# Shaping a nanobody against a bacterial DUF1905 protein

The target is a bacterial protein containing a DUF1905 domain. Its binding site combines strands and loops, with exposed aromatic side chains bordered by polar and positively charged ones.

Target sequence: MKPKTYTFKAKLWIYPGNTAWHFVTINKVLAKKINDDRMEPRGGWGSIPMTVSVGDTVWDTSIFWSKDGTFLLPIKNEVRKKEGIYADDTVHVTLATRHR

The binder is a 125-residue nanobody with three binding loops, CDR1, CDR2 and CDR3.

Starting sequence: QVQLVESGGGVVQTGDSLMLSCTVSGHTSSIAAVGWFRQTPRKQREFVAAINVILDSTIYGNSVKGRFTVSRDNAKNMVYLRMNSLKPEDTAVYFCAVLNEFTDREVRPELYNYWGQGTQVTVSS

Here is the predicted structure of the unmutated complex.
Amino acid sequence: MKPKTYTFKAKLWIYPGNTAWHFVTINKVLAKKINDDRMEPRGGWGSIPMTVSVGDTVWDTSIFWSKDGTFLLPIKNEVRKKEGIYADDTVHVTLATRHR
Amino acid sequence: QVQLVESGGGVVQTGDSLMLSCTVSGHTSSIAAVGWFRQTPRKQREFVAAINVILDSTIYGNSVKGRFTVSRDNAKNMVYLRMNSLKPEDTAVYFCAVLNEFTDREVRPELYNYWGQGTQVTVSS
């Protein structure tokens, strides 16, 4: 099956609390489209597997459904260091669906 | 950088309940999930359960679904495995382990970065 791709910009933010996890939020409109396009059930934790591209970095991860109708995409430290991106930066993201 | 200590193992009878604890310490700010695995003398570690530290979502192995519950106490950096309706087949060394990365492959032990030393659970007939 051919991968679906999605491109968007979003602000990088830090999850509050004692973690240092950074996320971008996939807004409700795009989240609905991703959900509507999907033919496979979500995986564990309400996840959809994705190949992600930011700048010159490509890696595999998942996007995670949230109860306000969005997806959260974790941006790991390795990627942030390589691309020189920090909290409150606008990040240009390409997602591609992948199989488990 | 991360230390894990399991506790709560022991010898119990078929049908009993037992709760295991995992204390997580050290550099905990990059933890994505905590998983429970078990190992018998047959050698491969079996996935038991995992919990995502952001969403508190949980996943269970098929052999324990409906009987085991994983939970977490954020304030104490502790993760629990409550095991109900124990069977002799549940006899194993139980390990907790940490994932430093969000993934849809949490059942794969080779992806876990840090491991505890394990605690023995023995279920008598």

Numbering runs sequentially along each chain and follows no antibody scheme. None of these binders has been made or tested; all structures and binding effects are predictions.

At the start, CDR1 meets target W21, CDR2 gathers around target W45, and binder F102 in CDR3 rests against target W21, F23, F64 and P74. Each candidate is built on the running best, initially the starting design, and every substitution is in the binder.

## 1. S30->G, S57->D and E106->F

S30 in CDR1 grazes target W21, while S57 in CDR2 and E106 in CDR3 lie against target W45. Due to these three substitutions, the predicted interaction is reinforced, and this candidate becomes the running best.

G30 makes backbone hydrogen bonds with target T19 and W21, D57 stays on W45, and F106 covers both G44 and W45. Binder T28 gains a hydrogen bond to target N18, while binder I59 leaves target G44. Glycine may let CDR1 settle closer, and phenylalanine plausibly suits a tryptophan surface, but their contributions cannot be separated.

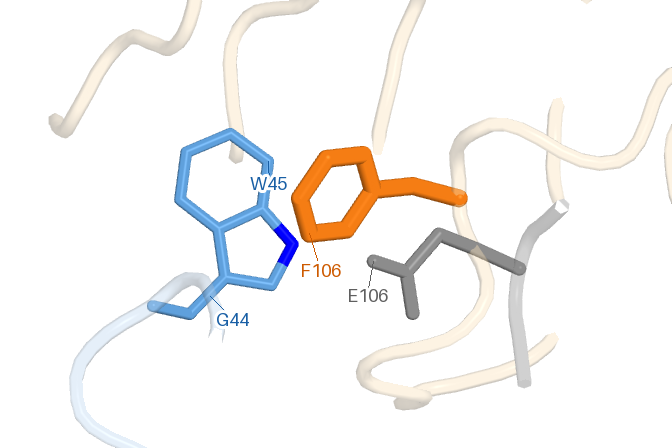
E106->F beside target G44 and W45, with the old side chain gray, the new one orange and target residues blue. Dashes in these pictures mark polar contacts in a single prediction; the text follows the consensus of the predictions, so the two can differ.

## 2. G30->S and F106->Q

G30 hydrogen-bonds to target T19 and W21, and F106 covers target G44 and W45. Under these substitutions, predicted affinity goes down sharply, so neither is kept.

The candidate has no reliable binding pose from which to read contacts. Reduced backbone freedom in CDR1, the exchange of an aromatic ring for a polar amide, or both could be responsible.

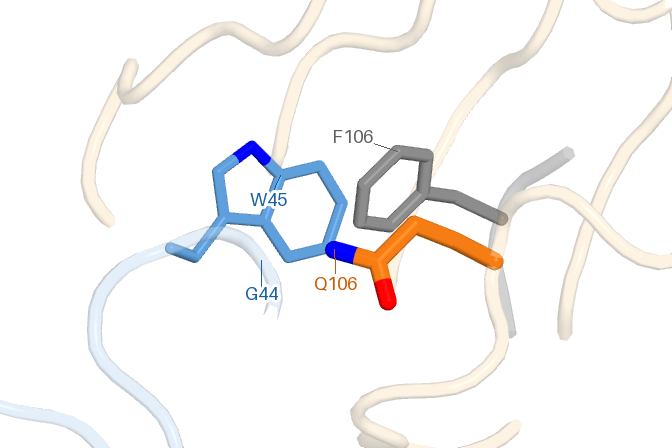
F106->Q beside target G44 and W45.

## 3. S29->T, L55->I and D104->E

S29 in CDR1 skims target N18, T19 and A20, and L55 in CDR2 rests on target W45 and F64. D104 in CDR3 hydrogen-bonds to target S47 and forms a salt bridge with target R100. In terms of predicted binding, the trio is a step backward from the running best.

T29 remains peripheral, while I55 leaves both aromatic partners and only brushes target W65. The longer E104 switches to target S62 and R98. Binder D57 gains a backbone hydrogen bond to target W45, but binder T28 loses its bond to target N18. The new polar contacts may not repay the lost packing.

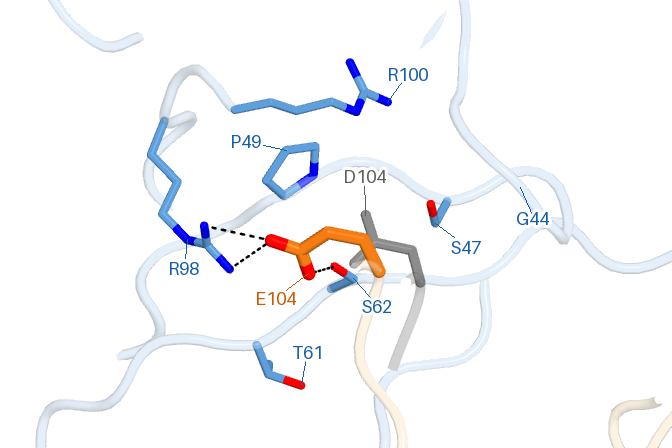
D104->E among target residues including S47, S62, R98 and R100.

## 4. T103->I

T103 in CDR3 has only glancing contact with target W45 and F64. The binder bearing T103->I is predicted to stick to the target less well than the running best.

I103 engages those rings no more closely, and a new hydrogen bond from binder N77 to target N18 does not explain the decline. Perhaps threonine's smaller size or its hydroxyl helps shape the loop.

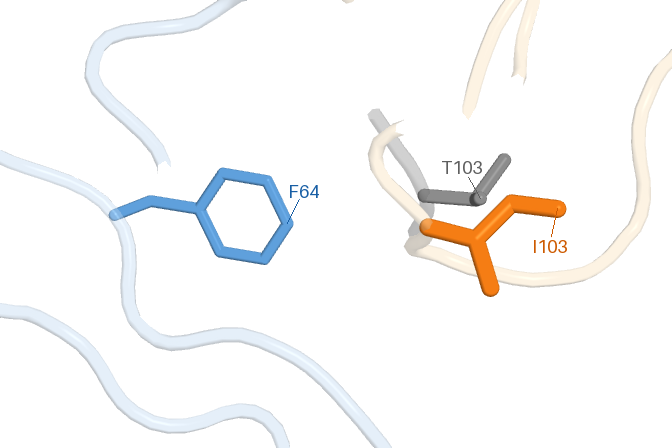
T103->I beside target F64.

## 5. N52->H

N52 in CDR2 sits against target W45. With N52->H, the prediction is a far poorer binder than the running best.

No dependable pose emerges. This substitution stands alone, so the loss belongs to it. A reasonable inference is that histidine's ring does not fit the space occupied by the compact amide.

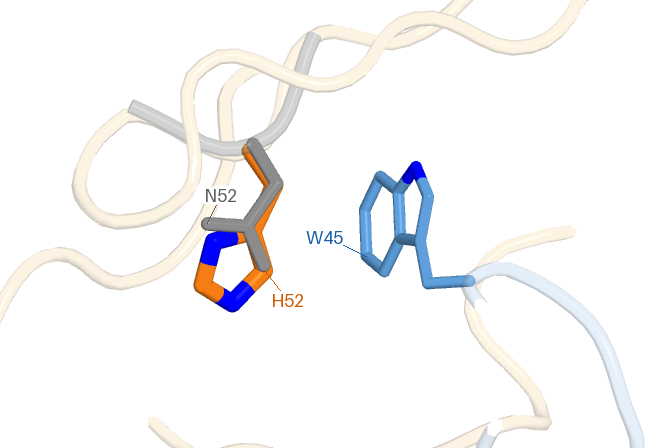
N52->H beside target W45.

## 6. D57->K and F106->E

D57 and F106 both lean on target W45, and F106 also reaches target G44. Due to this pair, the modelled interaction is severely undermined.

The binder cannot be placed with confidence. Lysine reverses the charge and adds length at position 57, while glutamate removes the aromatic face at 106. Either could disturb the packing around target W45, although the starting design does accommodate E106.

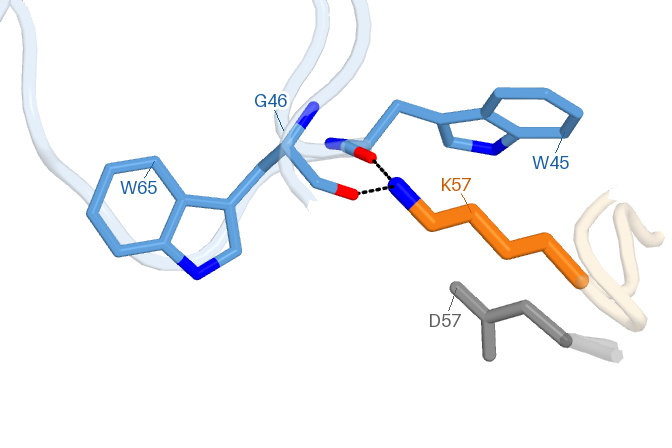
D57->K beside target W45, G46 and W65.

## 7. D57->F

D57 shares target W45 with its CDR2 neighbours L55 and I59. Under D57->F, computed affinity for the target goes down.

F57 contacts target W45 and W65, but binder L55 and I59 both lose their hold on W45. The large ring seems to gain its contacts at its neighbours' expense, which is why a substitution must be judged across the whole interface.

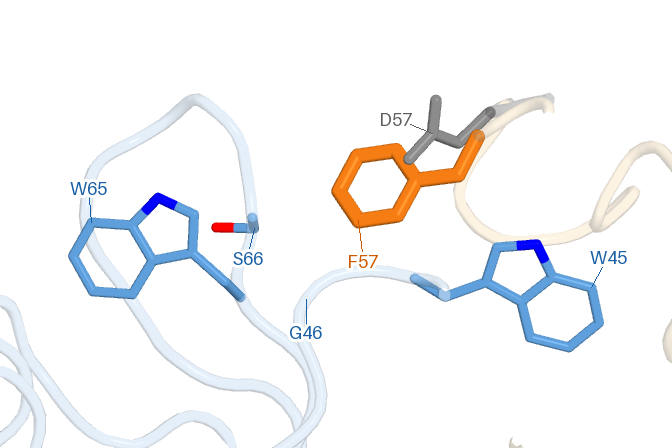
D57->F beside target W45, G46, W65 and S66.

## 8. I31->L

I31 in CDR1 makes a backbone hydrogen bond to target W21. In terms of predicted binding, I31->L is an improvement over the running best, and it is carried forward.

L31 keeps the same bond, so the contacts do not explain the gain. Moving the side chain's branch one carbon away from the backbone may ease the loop's conformation.

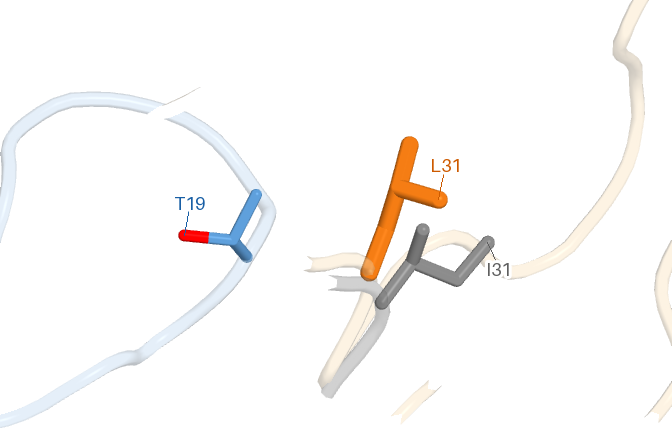
I31->L beside target T19.

## 9. S29->Y, E101->D and F102->P

S29 skims target N18, T19 and A20. In CDR3, E101 grazes target W21, and F102 nestles among target W21, F23, F64 and P74. The binder bearing these substitutions is expected to stick far worse than the running best.

There is no trustworthy pose. F102->P is the natural suspect, since it removes a well-surrounded ring and constrains the backbone, but the bulkier Y29 and shorter D101 may contribute.

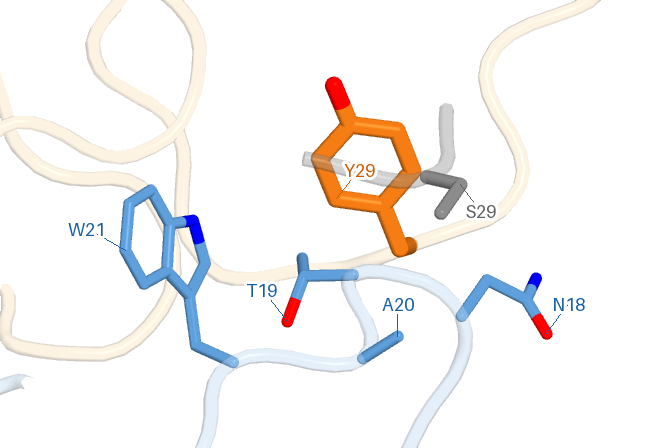
S29->Y, laid onto the earlier design's pose, beside target N18, T19, A20 and W21.

## 10. T103->I

In the running best, which now carries L31, T103 still only brushes target W45 and F64. With T103->I here, the prediction is a much poorer binder.

I103 makes the same faint contacts, leaving the loss unexplained. Two isolated setbacks suggest that threonine matters to the loop itself, and they show that nearby aromatic rings do not guarantee a reward for added hydrophobicity.

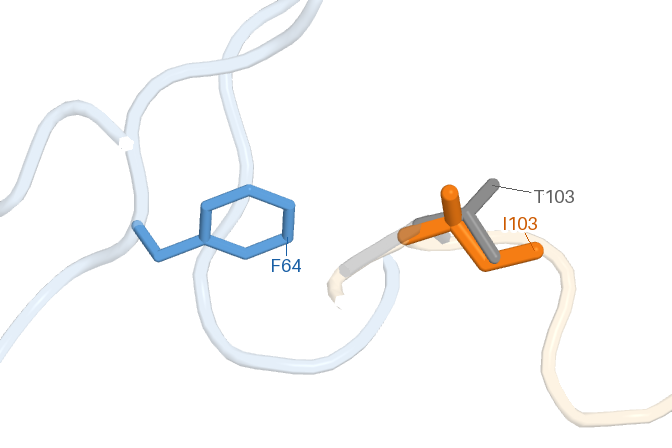
T103->I next to target F64.

## 11. A32->R, F102->M and F106->L

A32 in CDR1 lies against target W21. F102 contacts target W21, F23, F64 and P74, and F106 covers target G44 and W45. Due to these substitutions, the predicted interaction is greatly weakened.

No convincing pose is found. Arginine may be too large for alanine's place, and methionine and leucine, though hydrophobic, lack phenylalanine's flat face. The blame cannot be divided among the three.

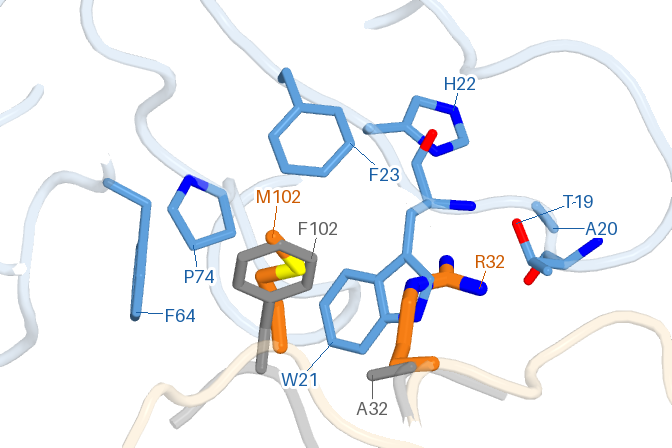
F102->M and A32->R, laid onto the earlier design's pose, near target residues including W21, F23, F64 and P74.

## 12. G30->S, N100->L and F106->P

G30 bonds to target T19 and W21, binder N100 in CDR3 grazes target W21, and F106 rests on target G44 and W45. Under these substitutions, predicted affinity falls steeply.

S30 loses both hydrogen bonds, while L100 and P106 keep their predecessors' partners. Binder I54, D57 and D104 gain backbone hydrogen bonds to target Y15, W45 and G44 respectively, and D104 loses its bond to target S47. The loops appear to rearrange, and the added bonds evidently do not compensate.

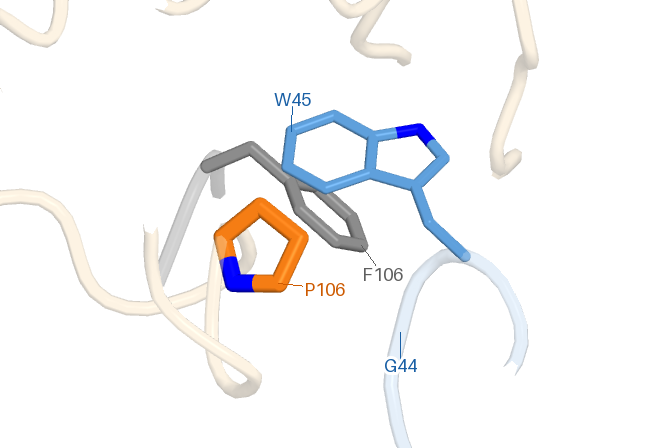
F106->P beside target G44 and W45.

## 13. G30->S and N100->L

This candidate leaves F106 in place, changing only G30, bonded to target T19 and W21, and N100, at the edge of target W21. In terms of predicted binding, the pair is a large step backward from the running best.

This time S30 keeps both bonds, and L100 remains marginal. Binder I54 gains a backbone hydrogen bond to target Y15, and binder D104 meets target F64. These contacts do not explain the loss. It evidently needs no proline at 106, but either remaining substitution could cause it.

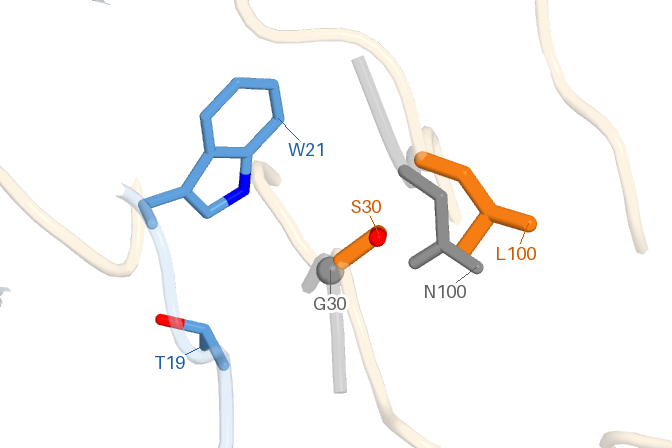
G30->S and N100->L beside target T19 and W21.

## 14. S29->L and R105->E

S29 lightly touches target N18, T19 and A20, while R105 in CDR3 has no lasting target contact. The binder bearing both substitutions is predicted to stick better than the running best, and takes its place.

L29 stays peripheral, and E105 finds no steady partner. Elsewhere, binder V53 and T103 gain backbone hydrogen bonds to target Y15 and W45 respectively, and binder A50 replaces A33 against W45. The benefit may be indirect, through loop positioning or a more negative CDR3 near the target's arginines. Neither substitution can be credited alone.

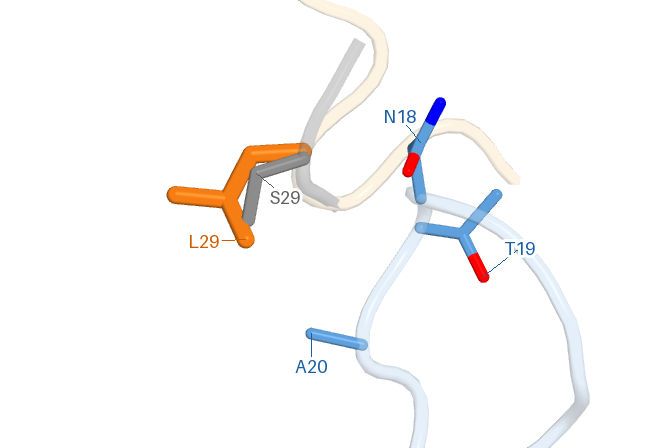
S29->L beside target N18, T19 and A20.

## 15. N100->L, T103->I and P109->A

Within CDR3, N100 grazes target W21, T103 now makes a backbone hydrogen bond to target W45, and P109 has no persistent target contact. With all three replaced, the prediction is a far poorer binder than the running best.

Contacts at these positions are unchanged. CDR1 gains contacts with target N18 and A20, but binder G30 loses its bond to target T19, and binder L55 leaves target F64. T103->I is already unfavorable alone, so the cost of the other two remains unknown.

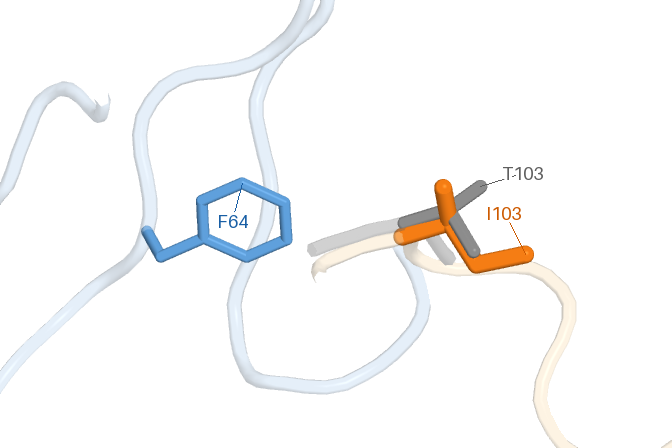
T103->I with target F64.

## 16. T28->I and F106->I

T28 in CDR1 now only skims target N18 and T19, and F106 spans target G44 and W45. Due to these substitutions, the predicted interaction is undermined, and neither is kept.

I28 stays at the margin. I106 retains target W45 but loses G44, and binder L55 loses target F64. Isoleucine may cover this patch less fully than a flat ring, though an effect of I28 cannot be excluded.

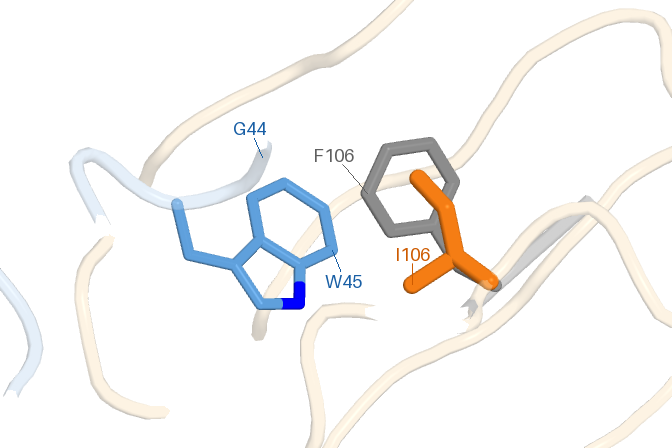
F106->I beside target G44 and W45.

## What this target wants from a binder

The best design overall is candidate 14, predicted to bind far better than the start, with a confidently modelled interface. It carries S29->L, S30->G, I31->L, S57->D, R105->E and E106->F.

Final sequence: QVQLVESGGGVVQTGDSLMLSCTVSGHTLGLAAVGWFRQTPRKQREFVAAINVILDDTIYGNSVKGRFTVSRDNAKNMVYLRMNSLKPEDTAVYFCAVLNEFTDEFVRPELYNYWGQGTQVTVSS

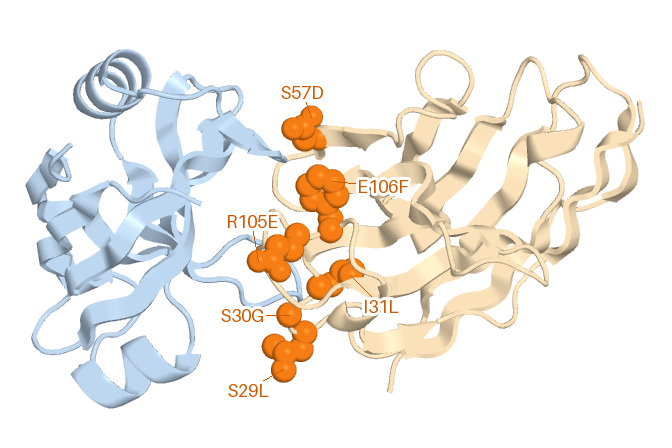
The final complex, with the target pale blue, the binder pale orange and side chains that differ from the start as orange spheres.

The predictions favor a binder organized around two target tryptophans. At target W21, binder G30 and L31 supply backbone hydrogen bonds, the small A32 packs closely, and the aromatic F102 reaches on to target F23, F64 and P74. Leucine is preferred to isoleucine at 31. Hydrophobic binder I54 and L55 extend the coverage across target Y15, F23 and F64.

Around target W45, they favor compact side chains at binder A50, N52 and D57, hydrophobic ones at L55 and I59, and an aromatic ring at F106. Threonine is preferred to isoleucine at 103, and the short acidic D104 pairs with target S47 and R100.

The clearest things to avoid, each unfavorable alone in the predictions, are histidine at 52, phenylalanine at 57 and isoleucine at 103. Replacing G30, F102 or F106 also looks costly, though that evidence comes only from combined substitutions. Overall, the predictions favor keeping the two phenylalanines of CDR3 against the target's aromatic surface without crowding the small residues around them.